# A nanobody against a thiol-disulfide oxidoreductase

The surface in question lies on a thiol-disulfide oxidoreductase from Alphaproteobacteria, where a helical stretch and its adjoining loops meet neighbouring strands. It mixes charged side chains with nonpolar patches.

Target: MTENNDTKTAVLYNASCPVCSYEINHYAQYSQNKALPIAFDDLNDSDKLAAWDIDPDTAARKLHVMKDGEVFAGIPAFIVLWQDMPRYRWLARLVGLPGVHWLACVVYDYVLAPLIYRWYMRRLRRGTA

Starting nanobody: QVQLQESGGGLVQPGGSLRLSCAASGLTDRIRGEGWFRQAPGKEREFVAMIGRRTGTTDYADSVKGRFTISRDNGKNTVYLQMDSLKPEDTAVYYCAARFSPARNYYDAPVYDSWGQGTQVTVSS

Predicted structure:
């Protein structure tokens, strides 16, 4: 039954955030071309979001990936995703090295993710004003 | 290690209302979502409604949208299904289910890890 959804891995991303979606759309095209069992869920789609049980704000702050009933966020989520895509598997190995992993987590969690989130929130407020 | 007990079923006239309850006990911290399914005689068990544990996000089968409401008591491990405008087609055994994982296919019964024994709902014609 879970195989009938044609996915073993799912990615939750913000399709309304140009920065966030630009990278993820490339992964989605690659996965589709290779018929990989990876689903890409837009956090703005309430039907898709219901499956994740994550509030929209938390979902917008970092990338989330679900695999085998477990949810990963941030760099661990990217590593899980890269491991399922043959072209990017080397990147998962590289970023998975202890020193590199720690640094990537620090940069993503404290610099990239907060900046992209603030950028997205500023953009959202302008759109509603 | 999660036990579910349904209650609130019964006989009701068309257009009537019932409220089903599902009490969870045991290792309830493992629950990531709860759902209601129903099975009419001679038919397969079908999805009715779902509620997410952390966010309270809900979804419903098209056949019950606008008539049924799923909710949860935050202070008690109890999930409710308010069934309004009941039709004879709603006659079935209603099952409460709990899943321990997030699941994109929460409509599918195999995704759920624990099940109640079921409660009969009959809408008389």
């Amino acid at each position: 039954m879970t195989e009938n959804n044609d996915t073993k891995t799912a990615v939750l991303y913000n399709a309304s955030c140009p920065v966030c979606s630009y990278e993820i759309n490339h992964y989605a095209q690659y996965s589709q071309n290779k018929a990989l069992p990876i689903a890409f869920d837009d956090l703005n789609d309430s039907d898709k979001l219901a499956a994740w049980d994550i509030d929209p704000d938390t979902a917008a702050r970092k990338l989330h990936v679900m695999k085998d009933g477990e949810v990963f966020a941030g760099i661990p989520a990217f590593i899980v995703l890269w491991q399922d895509m043959p072209r990017y598997r080397w990147l998962a190995r590289l970023v998975g090295l202890p020193g590199v992993h720690w640094l990537a987590c620090v940069v993503y969690d404290y610099v990239l993710a907060p900046l992209i989130y603030r950028w997205y929130m500023r953009r959202l407020r302008r759109g509603t004003a | 290690q999660v036990q579910l007990q349904e209650s609130g079923g019964g006989l009701v006239q068309p257009g009537g209302s019932l409220r089903l309850s599902c009490a969870a006990s045991g290792l309830t911290d493992r629950i990531r979502g709860e759902g209601w399914f129903r099975q009419a005689p001679g038919k397969e068990r079908e999805f009715v409604a779902m509620i997410g544990r952390r966010t309270g996000t809900t979804d419903y089968a098209d056949s019950v949208k606008g008539r049924f409401t799923i909710s949860r008591d935050n202070g008690k491990n109890t999930v409710y299904l308010q069934m309004d405008s009941l039709k004879p087609e709603d006659t079935a055994v209603y099952y409460c289910a709990a899943r321990f994982s997030p699941a994109r296919n929460y409509y599918d019964a195999p995704v759920y890890d624990s099940w109640g024994q079921g409660t009969q709902v009959t809408v008389s014609s």

Numbering runs sequentially along each chain, not by an antibody scheme. All structures and binding changes come from a model's predictions, not from measurement. Each candidate is compared with the working design, the best so far, which begins as a nanobody with no reliable pose.

## Candidate 1

What does Y106->M do in CDR3, where the tyrosine has no dependable contacts?

Predicted binding is weaker. Trading the ring for a flexible chain leaves the pose uncertain, so no contact explains the loss.

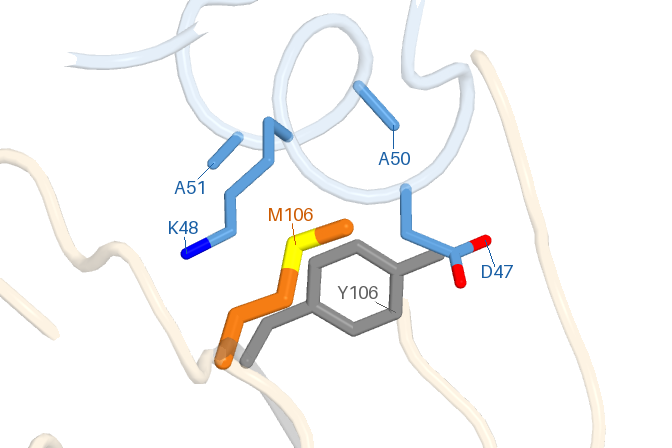
Y106->M near target D47, K48, A50 and A51, with the old binder laid onto the new pose (old side chain gray, new orange, target blue). Throughout, dashed lines are the polar contacts of just the one model drawn; the discussion ignores those that don't recur across predictions.

## Candidate 2

Two CDR2 arginines have no known partners. What if R53->E and R54->D reverse their charges?

The calculation disfavors the pair. Added negative charge might suit this acid-rich surface poorly, but there is no trustworthy pose to check.

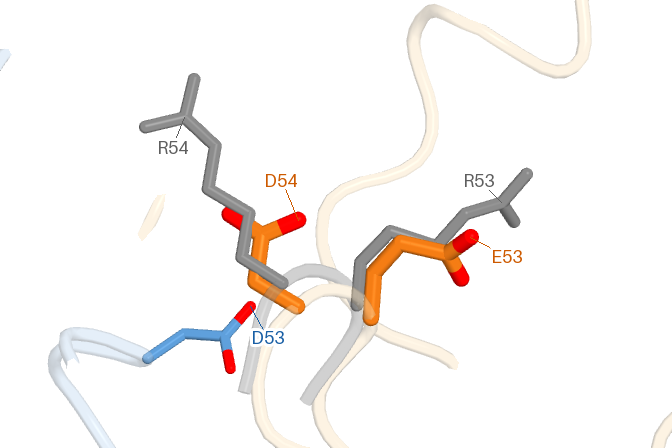
R53->E and R54->D near target D53.

## Candidate 3

How do G52->H in CDR2 and R104->L and N105->T in CDR3 fare, replacing residues without established contacts?

This candidate is predicted to bind more weakly. Its placement remains unclear, and the three effects cannot be separated.

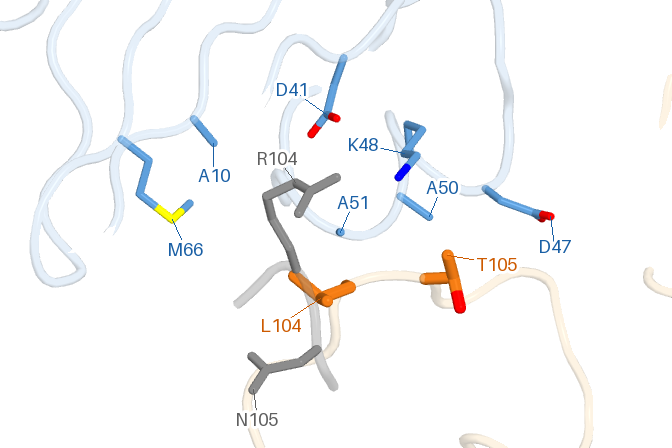
R104->L and N105->T near target D41, K48, A51 and M66.

## Candidate 4

R54->N removes a CDR2 charge and A103->G loosens CDR3, both at positions with no assigned partner. What follows?

Predicted binding weakens, and no settled pose emerges to show why.

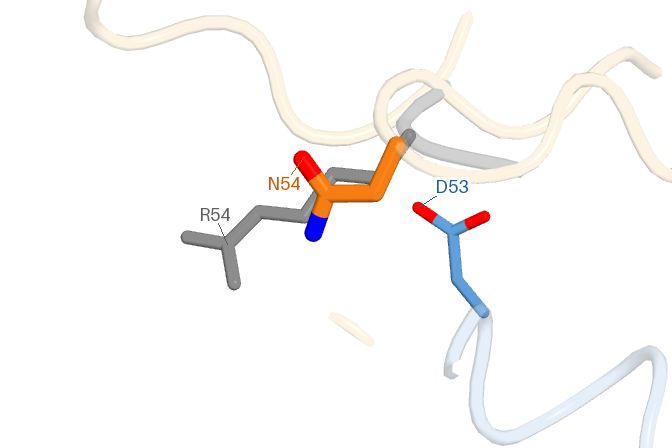
R54->N near target D53.

## Candidate 5

What comes of T55->Y in CDR2 with R99->V in CDR3, when neither old residue can be placed against the target?

The combination is disfavored by the calculation. The docking is still too uncertain to supply a reason.

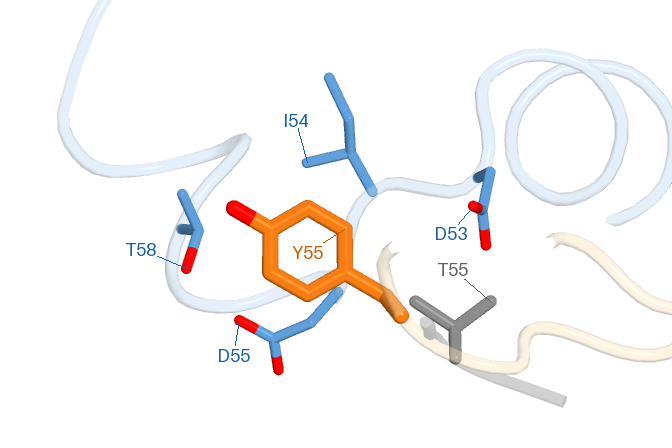
T55->Y near target D53, I54, D55 and T58.

## Candidate 6

A103->L and Y106->L put leucines at two CDR3 positions lacking reliable contacts. How does predicted binding respond?

It is weaker, again without a credible pose to interpret.

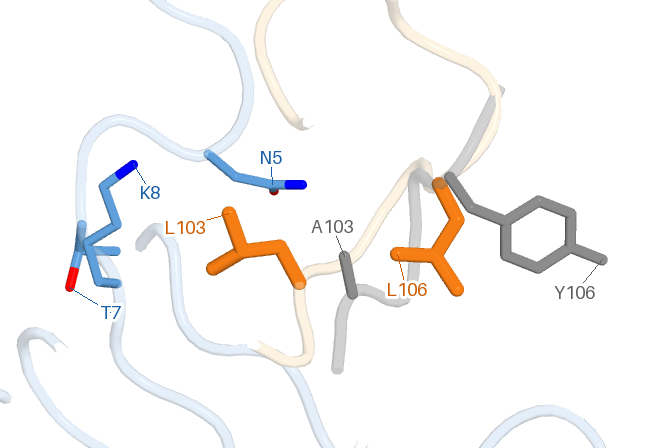
A103->L and Y106->L near target N5, T7 and K8, with the old binder laid onto the new pose.

## Candidate 7

What happens when P102->A replaces a CDR3 proline that has no defined contacts?

Predicted binding is much stronger, and this becomes the working design. A credible pose appears, with A102 resting against target M66 and forming a backbone-to-backbone hydrogen bond with target G69. Proline restricts the backbone and lacks an amide hydrogen, so removing it probably lets the loop make this pairing.

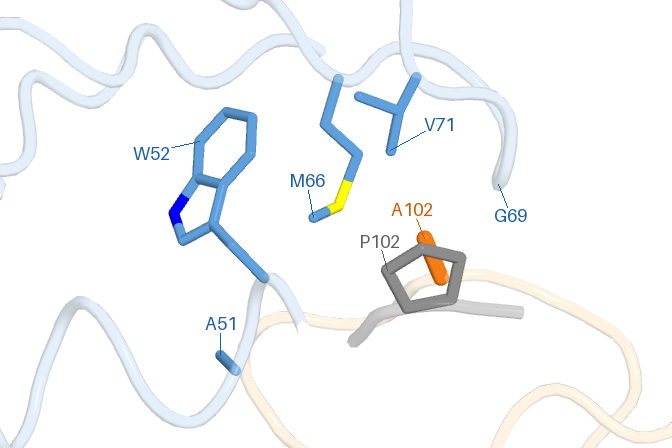
P102->A near target A51, W52, M66, G69 and V71.

## Candidate 8

A102 touches target M66 and G69, while D108, also in CDR3, has no lasting partner. What do A102->Y and D108->N do?

The candidate is predicted to bind more tightly, and both mutations carry forward. Y102 keeps the backbone bond and lies against target D53, M66, G69 and V71. N108 hydrogen-bonds to target N5, though binder T55 loses touch with target D55. The broad ring plausibly covers surface that alanine cannot reach, but either mutation could contribute.

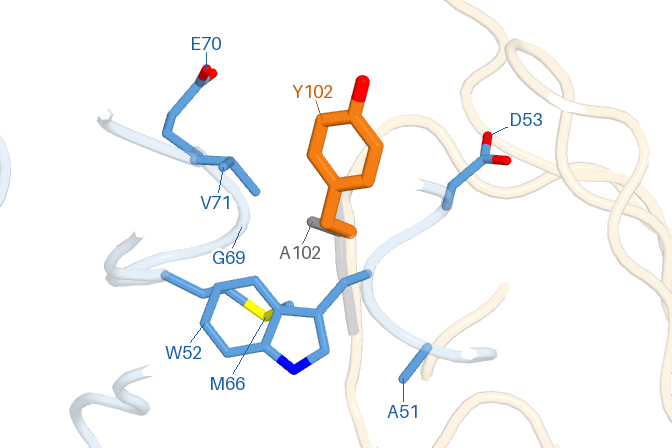
A102->Y near target D53, M66, G69 and V71.

## Candidate 9

In CDR3, Y106 lies on target A50 and A51, and Y107 on target M1. How do Y106->P and Y107->L compare?

The calculation disfavors them. P106 retains only A51, and L107 finds no steady partner. Binder R104 trades target M66 for A39, Y102 leaves target D53, and binder D59 approaches the like-charged target D47. Lost aromatic coverage and a shifted fit are plausible causes.

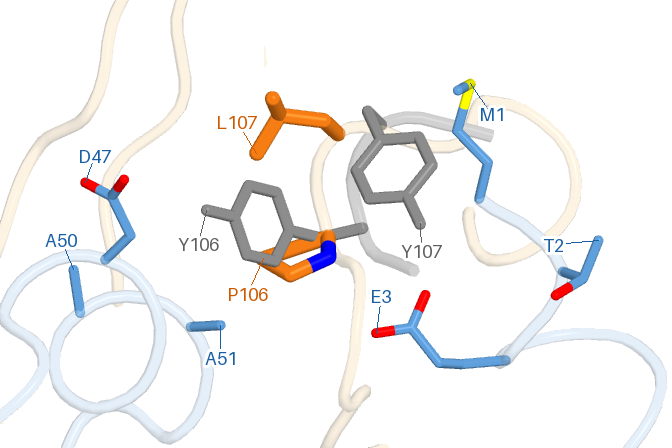
Y106->P and Y107->L near target M1, D47, A50 and A51.

## Candidate 10

S101 in CDR3 sits against target G69. What does S101->R change?

Predicted binding is about the same, so serine stays. Arginine touches the same glycine and gains no salt bridge, suggesting that its length and charge go unused.

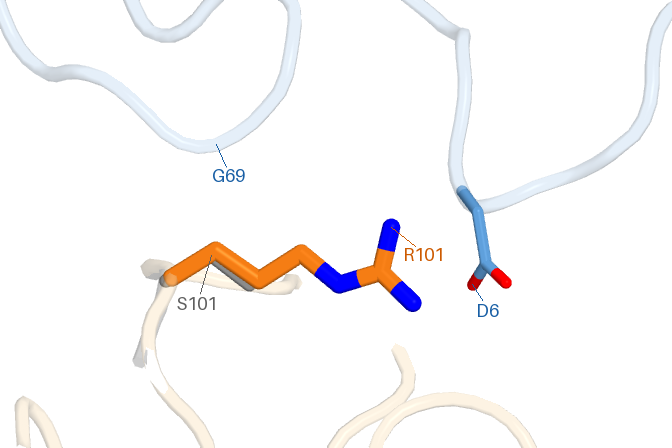
S101->R near target D6 and G69.

## Candidate 11

In CDR2, R54 hydrogen-bonds through its backbone to target D53, and T57 contacts target A50 and D53. In CDR3, A103 grazes target A51 and M66. What results from R54->L, T57->R and A103->S?

Predicted binding is stronger, and all three enter the working design. R57 lies along target L49, A50 and I54, hydrogen-bonds to the I54 backbone and forms a salt bridge with target D55. L54 and S103 keep their predecessors' contacts. Binder R104 gains target A51, while binder M50 loses target A50. Arginine's reach is an attractive explanation, though it is not tested alone.

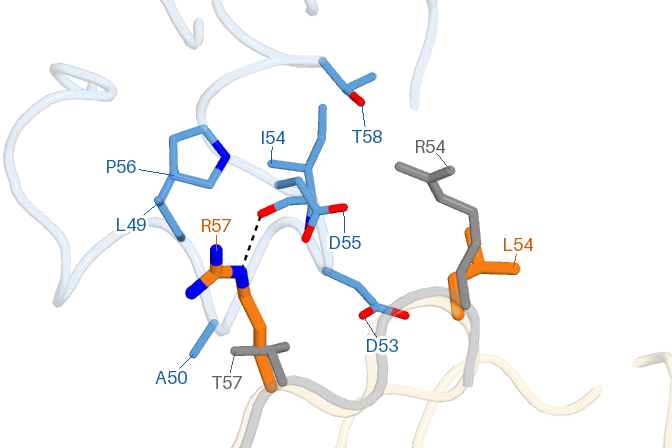
R54->L and T57->R near target L49, A50, D53, I54 and D55.

## Candidate 12

N105 brushes target N4 and N5, and Y106 covers target A50 and A51. What is the effect of N105->G and Y106->D in CDR3?

This candidate is predicted to bind far more weakly. The pose becomes unreliable. Aspartate probably suits the nonpolar alanines poorly, and glycine may also make the loop too flexible.

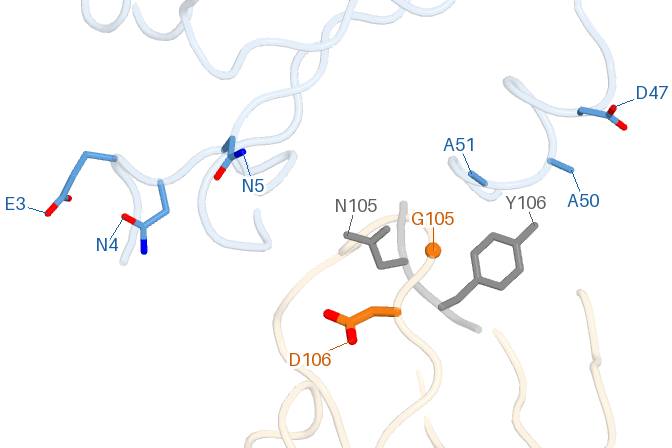
N105->G and Y106->D near target N4, N5, A50 and A51.

## Candidate 13

Y102 now spans target D53, M66, G69, E70 and V71. How does Y102->S fare?

Predicted binding is weaker. Serine keeps the G69 backbone bond but packs only against M66, and binder R57 loses its salt bridge. This single mutation suggests that the tyrosine side chain adds something beyond the backbone pairing.

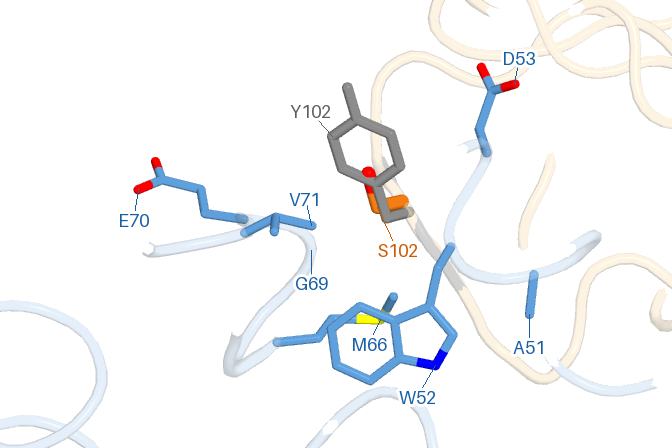
Y102->S near target D53, M66, G69, E70 and V71.

## Candidate 14

G52 in CDR2 scarcely reaches target D53, which Y102 touches along with the patch around target M66. What do G52->Y and Y102->F bring?

The calculation strongly disfavors them, despite new contacts. Y52 presses against target A51, W52 and D53 and hydrogen-bonds to the A51 backbone. F102 keeps the tyrosine's contacts except D53. Binder L54 gains packing on target D53. Binder R57 bonds to the target W52 backbone but loses its I54 packing and salt bridge, while Y106 leaves target A50. Bulk at 52 may displace its neighbours, although the missing hydroxyl at 102 could also matter.

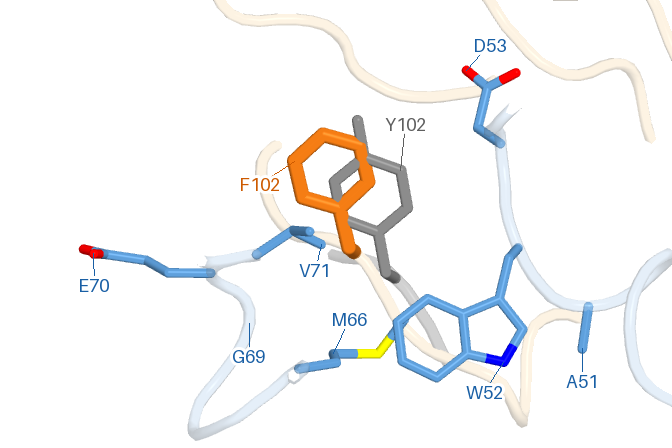
Y102->F near target D53, M66, G69, E70 and V71.

## Candidate 15

L54 in CDR2 holds target D53 through a backbone hydrogen bond. What does L54->T do?

Predicted binding is essentially unchanged, and leucine stays. Threonine keeps the bond, as expected for a backbone interaction. Binder M50 regains target A50, while R57 loses its I54 packing and salt bridge, so those contacts appear dispensable or replaceable.

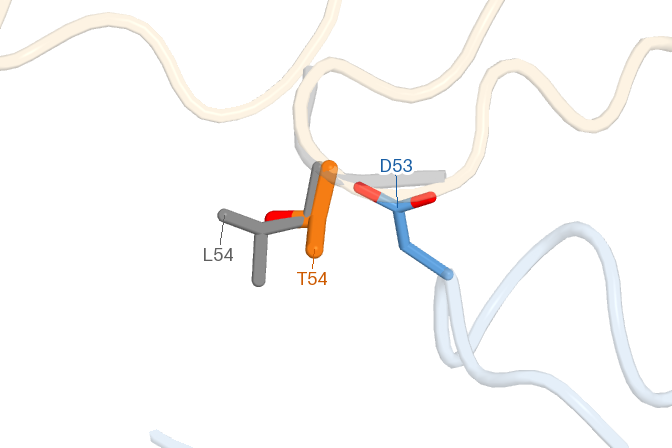
L54->T near target D53.

## What this target wants

The best design is candidate 11, predicted to bind far more tightly than the start, with a confidently modelled interface. It carries R54->L, T57->R, P102->Y, A103->S and D108->N.

Its sequence: QVQLQESGGGLVQPGGSLRLSCAASGLTDRIRGEGWFRQAPGKEREFVAMIGRLTGRTDYADSVKGRFTISRDNGKNTVYLQMDSLKPEDTAVYYCAARFSYSRNYYNAPVYDSWGQGTQVTVSS

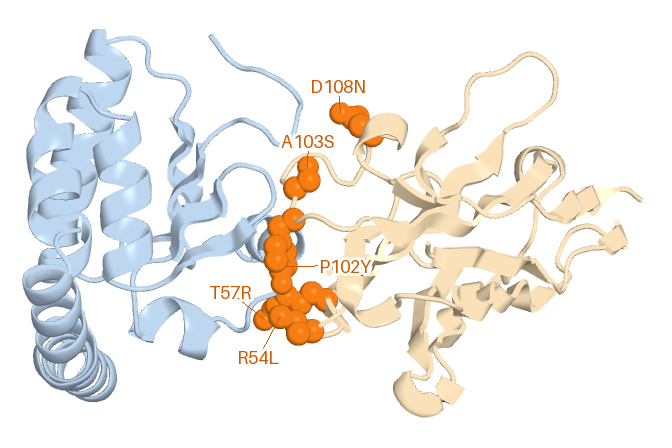
The final complex, with the target pale blue, the binder pale orange and side chains that differ from the start as orange spheres.

In CDR3, the predictions favor a backbone at 102 free to pair with target G69, ideally carrying tyrosine to cover target M66 and V71. They also favor keeping Y106 over target A50 and A51. Binder R104 forms a salt bridge with target D41, although it sits near the like-charged target K48.

In CDR2, they favor a loop whose backbone at 53 to 55 hydrogen-bonds to target D53, with T55 adding a further bond. Arginine at 57 suits the stretch from target L49 to D55, though its salt bridge seems optional. Position 54 accepts leucine or threonine, and 101 in CDR3 accepts serine or arginine.

The predictions argue against proline or a small side chain at 102. More tentatively, since the evidence comes from combined mutations or uncertain poses, they discourage replacing Y106, adding bulk at 52 and making 53 and 54 acidic.